The target is a barnase inhibitor from an unclassified Pseudanabaena, possibly one domain of the full protein.

Target sequence: MAKHITQLLPVKPLADQNTKIFYLDGREIQDKQSFLQKVAEVMQFPDYFGYNWDAFEECITDLDWCPAAQYILIYDYPEAFSTAEPEEWMIAYDILRLAVEYWQSTDTPLGVLLFGETLTDRTL

Starting nanobody, numbered sequentially along the chain: QVQLVESGGGLVQAEGSLRLSCLVSGDVSNLRSIGWYRQAPGKQREFVARIFSNGRILYADSVRGRFTISKDNSKKTLYLQMGSLQPEDTAVYYCRLSSGETYWGQGTQVTVSS

Computed backbone of the complex, before any changes:
């Protein structure tokens, strides 16, 4: 089974500096609820995280509790979510894209790497 | 050192309006965003609205269309215009500033009667 990589990367290259790497194992993420629970754990979202899409967008564009020179989110096995709940998956994907776009306007870029079994263009 | 002081809270009837202010004092370097959060009795604090340094605005879904966040850089003041207020909007409202480091205000009480 071949794995393919879909990258949501900033316009400028990521520097090899103080990098915070988050690993999200998607094998047991099949819906909005499990995604929000697992990403909040992995990215250390604060206790006021409200477990909805607005809260996710707010927290992933904040990260003050995890200071770093740059961030990388590795999302492995995203197809468990994308095949089980494709409409909710598209919302999660759009927020990840918007977060990458936001962070490139700062001195602390964010990159997102999606490691799936079948490569599909997920750009919207 | 950055300090945030909220004001404008009070008692208001349902469907009413209220305008909160947050005065920012001190030197702010590397401003990333400034926004409003609220905490109702017995609940966790929740996000309300945020202005990013690039001008982008983000609202929680529960307030979108009813609340408007804005700022006046000459007065160093952040505002929250709250319209169509409902009892579930009752909370202590906090101003938060992010600059890679987080600053919170002391909060201002908003009480919406039915």
């Amino acid at each position: 089974m071949a794995k393919h990589i879909t990258q949501l990367l900033p316009v400028k290259p990521l520097a090899d500096q103080n990098t915070k790497i988050f690993y999200l194992d998607g094998r047991e993420i099949q819906d909005k609820q499990s995604f929000l629970q697992k990403v909040a754990e992995v990215m250390q979202f604060p206790d006021y995280f409200g477990y909805n899409w607005d809260a996710f967008e707010e927290c992933i564009t904040d990260l003050d509790w995890c200071p770093a020179a740059q961030y990388i989110l590795i999302y492995d096995y995203p197809e468990a979510f994308s095949t089980a709940e494709p409409e909710e998956w598209m919302i999660a994907y759009d927020i990840l894209r918007l977060a990458v776009e936001y962070w490139q306007s700062t001195d602390t870029p964010l990159g997102v790497l999606l490691f799936g079994e079948t490569l599909t263009d997920r750009t919207l | 050192q950055v300090q945030l002081v909220e004001s404008g809270g009070g008692l208001v009837q349902a469907e009413g309006s209220l305008r909160l202010s947050c005065l920012v004092s001190g030197d702010v370097s590397n401003l990333r965003s400034i926004g409003w959060y609220r905490q109702a009795p017995g609940k966790q604090r929740e996000f309300v609205a945020r202005i990013f340094s690039n001008g982008r605005i983000l609202y929680a879904d529960s307030v979108r269309g009813r609340f408007t966040i804005s700022k006046d850089n000459s007065k160093k003041t952040l505002y929250l215009q709250m319209g169509s207020l409902q009892p579930e909007d009752t909370a202590v409202y906090y101003c938060r500033l992010s600059s890679g480091e987080t600053y919170w205000g002391q909060g201002t009480q908003v009480t919406v009667s039915s």

Nothing here is measured in a laboratory: every structure and every outcome is a computed prediction.

The first mutant, Arg32Asn, is predicted to destabilize the complex severely. In the starting design, which serves as the parent sequence, Arg32 of CDR1 forms a salt bridge with Asp64 in a target loop and rests against the target's helical Trp103. Arginine can do both jobs because it carries a positive charge at the end of a long side chain. Asparagine is short and neutral, so it probably does neither. The mutant cannot be placed reliably on the target, leaving no new contacts to inspect, and the swap is dropped.

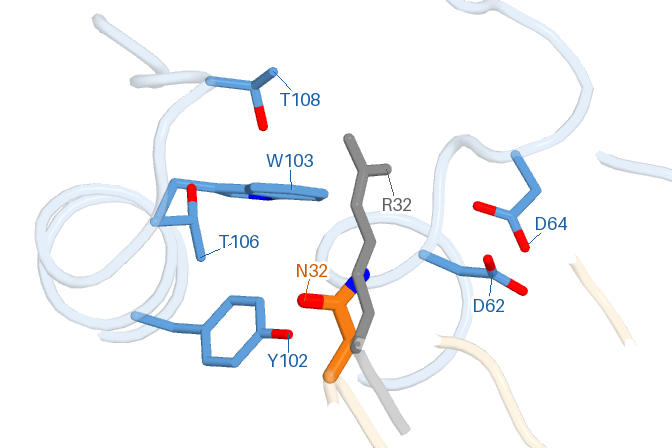
Arg32Asn near target Asp64 and Trp103, with the old side chain in gray, the new one in orange and target residues in blue. Only one of the repeated predictions is pictured each time, with dashes for its possible hydrogen bonds; the text follows the consensus of the predictions, so the two can differ.

For Arg32Ile, the predicted binding verdict is much worse, again without a trustworthy binding mode. Isoleucine could in principle offer a hydrophobic surface to the target's Trp103, but it has no charge for the neighboring Asp64. A polar and a nonpolar replacement both fare badly, which suggests that the site needs arginine's charge, its reach, or both. Arg32 stays.

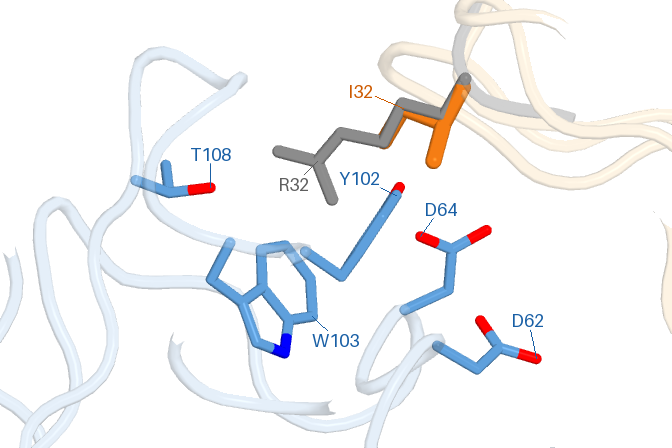
Arg32Ile laid onto the parent's pose, near target Asp64 and Trp103.

When it comes to Phe52Ile, in CDR2, modelled binding gets worse. The parent's phenylalanine lies against two helical target residues, Thr61 and Tyr102, whereas isoleucine touches only Tyr102. Nearby, the binder's Leu58 also loses its packing against target Glu57 and Glu58. Both side chains at position 52 are hydrophobic, so the likely difference is shape: a broad, flat ring spans a gap that a short, branched chain cannot. The parent sequence is unchanged.

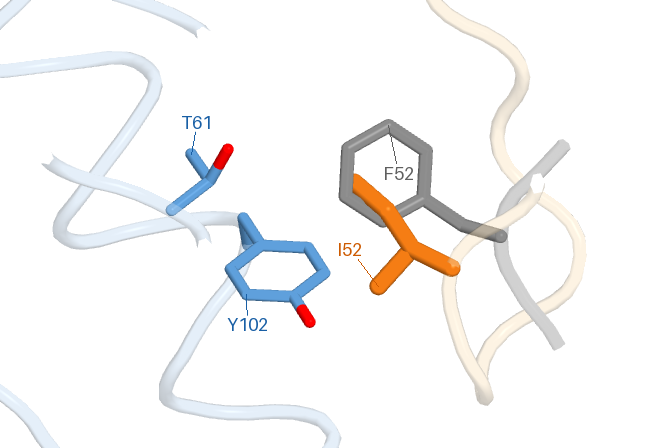
Phe52Ile beside target Thr61 and Tyr102.

The expected outcome of Arg50Tyr is a far less stable complex. Arg50, also in CDR2, is a hub of polar contacts with a target helix. It makes salt bridges to Glu58 and Asp62, and hydrogen bonds to the Thr61 side chain and the backbones of Glu58 and Thr61. Tyrosine has a hydroxyl, but that is a poor substitute for a charged guanidinium group able to donate hydrogen bonds in several directions. No dependable pose emerges, and the mutant is set aside.

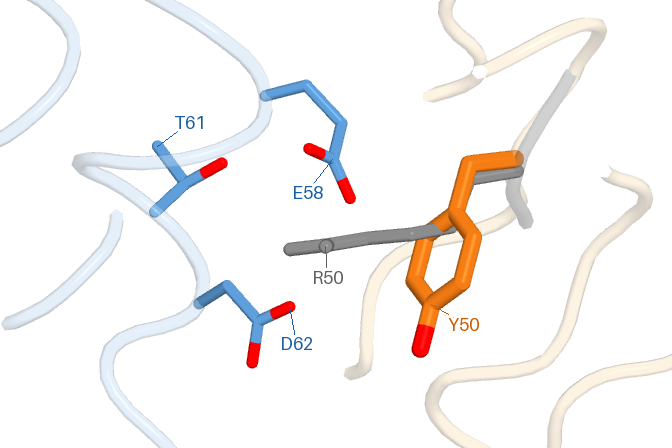
Arg50Tyr superimposed on the parent's pose, with target Glu58, Thr61 and Asp62.

The computed verdict on Arg50Leu is that binding worsens sharply, and its placement on the target is uncertain. Leucine retains some of the hydrocarbon character of arginine's stem but has no polar tip. In the parent's arrangement, it would probably shield target Glu58 and Asp62 from water without giving them a partner, which is generally costly for charged groups. It is not kept.

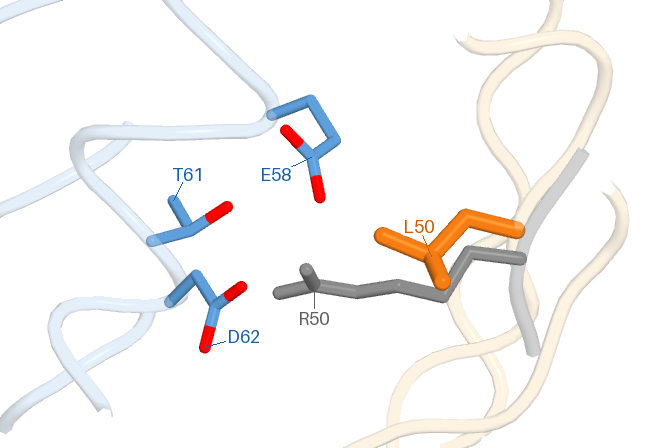
Arg50Leu facing target Glu58, Thr61 and Asp62.

With Arg50Leu/Ser99Pro, predicted binding also gets far worse than the parent's, and no clear binding mode appears. Ser99, in CDR3, only grazes the target's Asp64 in the parent, and proline would restrict the loop's backbone there. Since Arg50Leu is already very damaging alone, we learn only that the proline does not rescue it. Neither swap is carried forward.

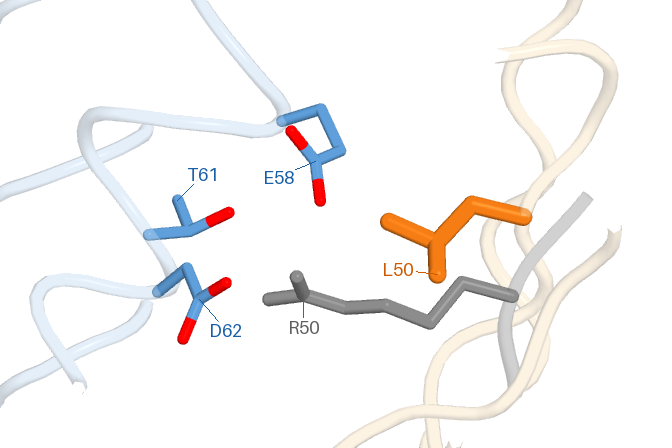
The Arg50Leu swap of the double mutant, with target Glu58, Thr61 and Asp62.

Arg50Trp is computed to destabilize the complex greatly, leaving its geometry unresolved. Tryptophan is large and has a ring NH that can donate a hydrogen bond, but it is rigid and uncharged. Tyrosine, leucine and tryptophan differ in size and shape, yet none can form the salt bridges to target Glu58 and Asp62. That shared lack is the simplest explanation for their results, and the parent keeps Arg50.

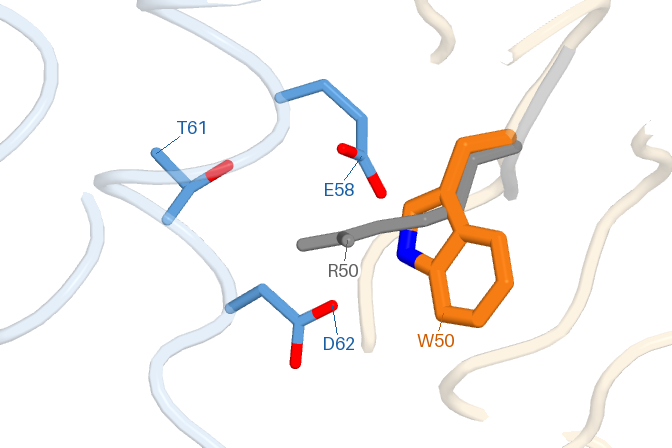
Arg50Trp placed on the parent's pose, near target Glu58, Thr61 and Asp62.

For Arg96Trp/Gly100Arg, both in CDR3, the modelled binding verdict is much worse, with no credible pose. In the parent, Arg96 forms salt bridges with target Glu58, Asp62 and Asp64, while Gly100 sits at the fringe of Asp64. Notice that the mutant has the same net charge as the parent, so overall charge is evidently not enough. Removing a well-placed arginine is a plausible cause, but replacing a flexible glycine could also disturb the loop, and this mutant cannot separate the two. Both swaps are discarded.

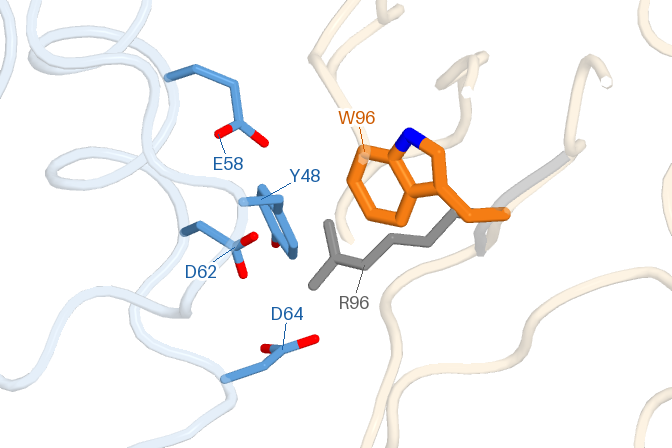
Arg96Trp laid onto the parent's pose, among target Tyr48, Glu58, Asp62 and Asp64.

Now, when it comes to Thr102Tyr, binding is expected to get worse. The binder's Thr102, in CDR3, hydrogen bonds to Asp64 in the target loop. Tyrosine gives up that bond and instead leans against target Asp64 and Trp65. Both side chains carry a hydroxyl, but tyrosine holds it much farther from the backbone. The added packing apparently does not repay the loss of a well-placed donor next to a carboxylate, so threonine is retained.

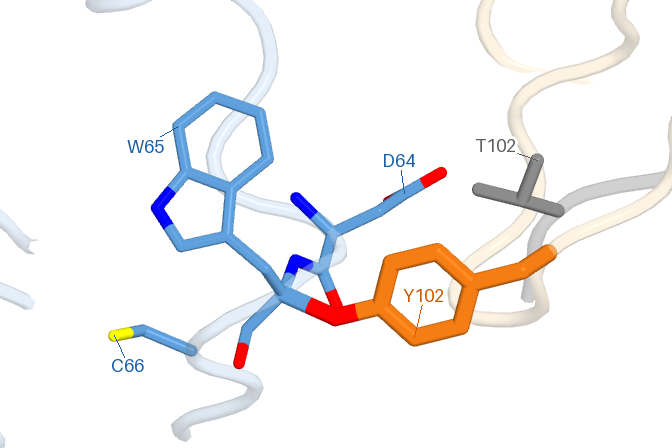
Binder swap Thr102Tyr beside target Asp64, Trp65 and Cys66.

The predicted outcome of Phe52Tyr/Asn54Asp, both in CDR2, is a more stable complex. Tyr52 preserves the ring's packing against target Thr61 and Tyr102 and adds a hydrogen bond to Thr61. Binder position 54 only brushes target Tyr102 and Ser105, whether it is asparagine or aspartate. Elsewhere, the backbone of the binder's Arg32 gains a hydrogen bond to target Tyr102, while binder Gln44 and Arg50 lose their bonds to the backbones of target Asp47 and Thr61, respectively.

The tyrosine offers an attractive explanation, since it adds a polar contact while keeping the ring. Neither swap is tested alone, however, so the credit belongs to the pair. This mutant becomes the parent sequence.

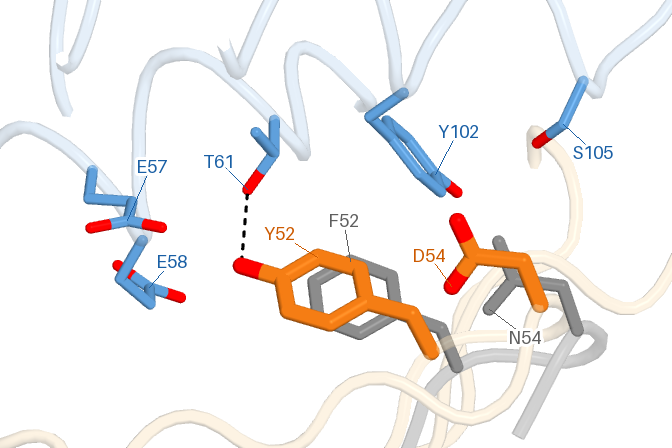
Phe52Tyr/Asn54Asp with target Thr61, Tyr102 and Ser105.

For Asp54Arg in the binder, the computed verdict is that binding worsens relative to this new parent. Locally the swap looks productive: where aspartate makes only glancing contact, arginine packs against target Ser105 and hydrogen bonds to it. The binder's Arg50 also gains packing against target Asp62. But Arg50 loses its hydrogen bond to target Thr61, and the backbone of binder Arg32 loses its bond to target Tyr102. A new contact at the rim may thus come at the expense of more central ones. Aspartate stays.

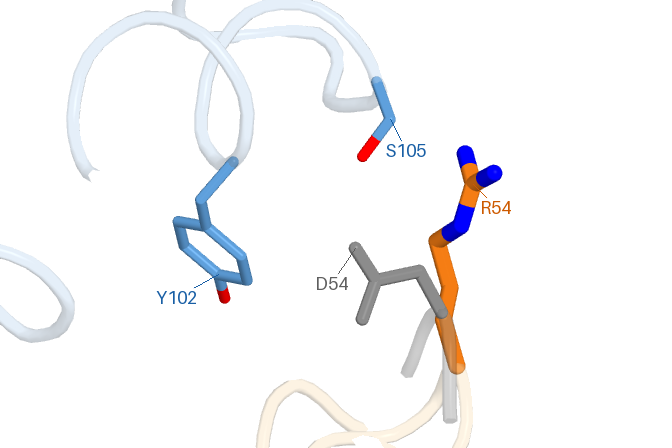
Binder swap Asp54Arg near target Tyr102 and Ser105.

With Ser53Lys, next door in CDR2, predicted binding gets better. The serine lies at the very edge of target Tyr102 and Ser105, and the lysine makes no lasting contact with the target at all. As in the previous mutant, binder Arg50 gains packing against target Asp62 and binder Arg32 loses its backbone bond to target Tyr102, though here Arg50 keeps its bond to target Thr61. The contacts do not really explain the gain. Long-range attraction to an acidic surface may help, but the result with arginine at position 54 shows that added positive charge is no general recipe. Lys53 joins Tyr52 and Asp54 in the parent sequence.

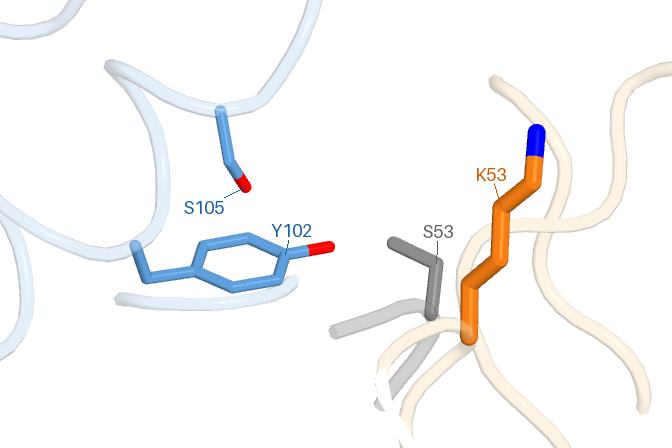
Ser53Lys near target Tyr102 and Ser105.

Tyr52Gln/Thr102Ile is predicted to destabilize the complex severely, and the binder finds no reliable position on the target. Glutamine can form hydrogen bonds, but it lacks the ring that Tyr52 lays against target Thr61 and Tyr102. In CDR3, isoleucine is branched like threonine but has no hydroxyl for target Asp64. Each swap removes a feature that earlier mutants suggest is useful, though their shares of the loss are unknown. Neither is kept.

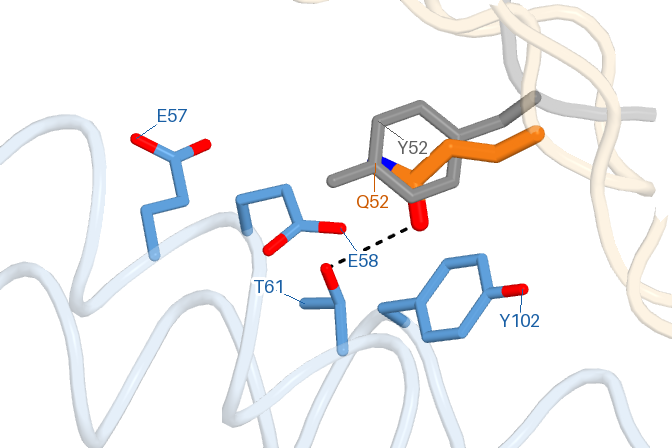
The Tyr52Gln swap with target Glu57, Glu58, Thr61 and Tyr102.

The modelled binding verdict on Tyr52His/Tyr59Leu, both in CDR2, is much worse, although here there is a pose to examine. His52 packs against target Tyr102 and hydrogen bonds to it, but it loses both the packing and the bond that tyrosine makes with target Thr61. Binder position 59 has only marginal contact with the target's Asp54 before and after. Elsewhere, binder Arg56 loses its salt bridge to target Glu57, and binder Arg50 no longer packs against target Asp62. Histidine, like isoleucine earlier, may be too short to span the site, though Leu59 could also alter how CDR2 is supported. The parent sequence stands.

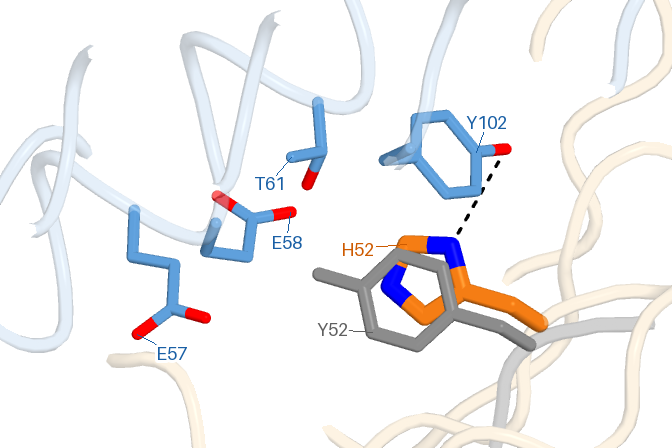
The Tyr52His swap with target Glu57, Glu58, Thr61 and Tyr102.

When it comes to Arg56Lys/Leu58Asn, computed binding gets far worse, with no convincing placement on the target. These CDR2 residues face a target helix, where Arg56 forms a salt bridge with Glu57 and Leu58 lies against Glu57 and Glu58. Remember that glutamate has a hydrocarbon stem, so even an acidic patch can offer hydrophobic packing. Asparagine is poorly suited to that role, while lysine keeps arginine's charge but changes its reach and hydrogen bonding geometry. Either swap, or both, could be responsible, and both are dropped.

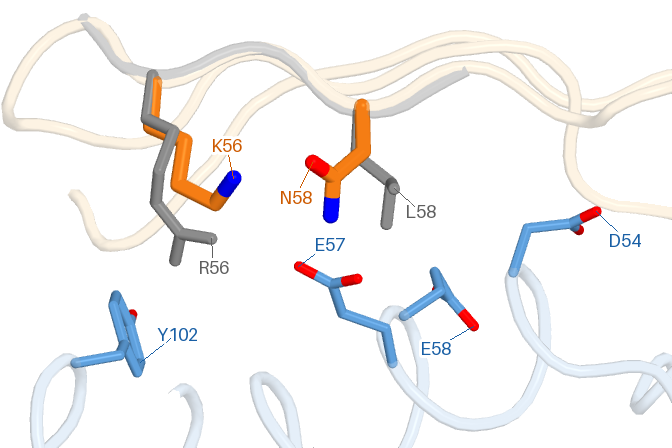
Arg56Lys/Leu58Asn superimposed on the parent's pose, near target Asp54, Glu57 and Glu58.

The expected outcome of Arg50Ser/Tyr59Ile is a greatly destabilized complex with an uncertain binding mode. Serine is polar, but it is uncharged and much too short to reproduce Arg50's network with target Glu58, Thr61 and Asp62. Tyr59 only skims the target's Asp54 in the parent, and the effect of isoleucine there is not isolated. The result agrees with every other replacement of Arg50, and neither swap is kept.

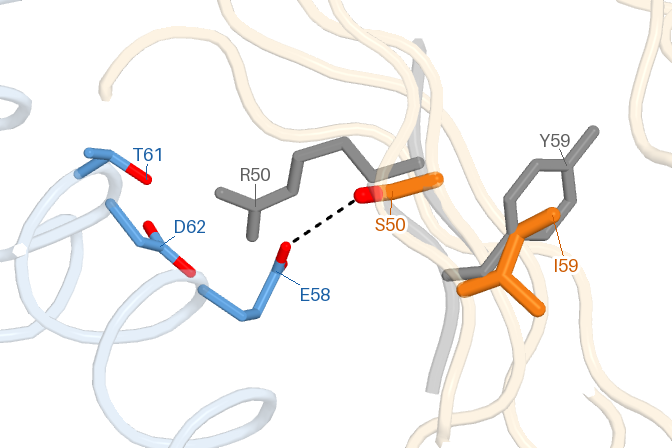
The Arg50Ser swap facing target Glu58, Thr61 and Asp62.

The best design overall is therefore the one carrying Phe52Tyr/Ser53Lys/Asn54Asp. It is predicted to bind far better than the starting nanobody, with a confidently modelled interface.

Final sequence: QVQLVESGGGLVQAEGSLRLSCLVSGDVSNLRSIGWYRQAPGKQREFVARIYKDGRILYADSVRGRFTISKDNSKKTLYLQMGSLQPEDTAVYYCRLSSGETYWGQGTQVTVSS

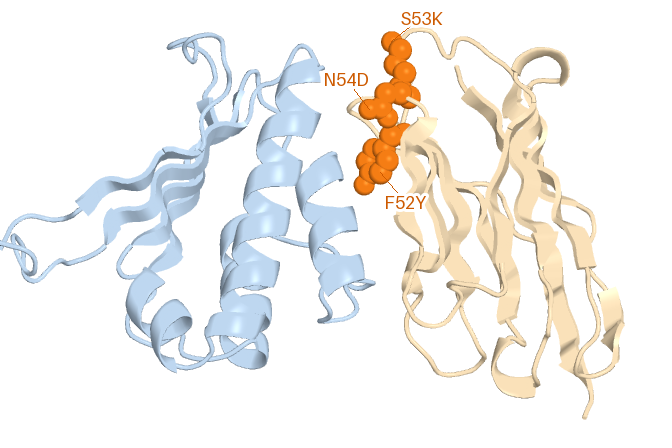
The whole final complex, with the target in pale blue, the binder in pale orange and the side chains that differ from the start as orange spheres.

For this target, the predictions favor precisely placed arginines facing an acidic helix and its adjoining loop. Binder Arg50 engages target Glu58, Thr61 and Asp62, and binder Arg32 pairs with target Asp64 while packing against Trp103. No neutral replacement tried at either position is tolerated. Arg96, which pairs with target Asp62 and Asp64, and Arg56 and Leu58, which meet target Glu57 and Glu58, also look worth keeping, although they are changed only in double mutants.

Around these charges, the predictions favor a large ring at binder position 52 that reaches both target Thr61 and Tyr102, ideally tyrosine accompanied by Lys53 and Asp54. At binder position 102, they favor a small hydroxyl side chain for target Asp64, which also accepts hydrogen bonds from binder Ser98 and the Gly100 backbone. The framework supplies further packing that no mutant tests: Tyr37, Arg45 and Trp104 against target Tyr48, and Tyr37 and Phe47 against target Glu58. The changes to avoid, by these predictions, are neutralizing the central arginines, shrinking the ring at position 52, and trading an established hydrogen bond for extra bulk or a contact at the rim.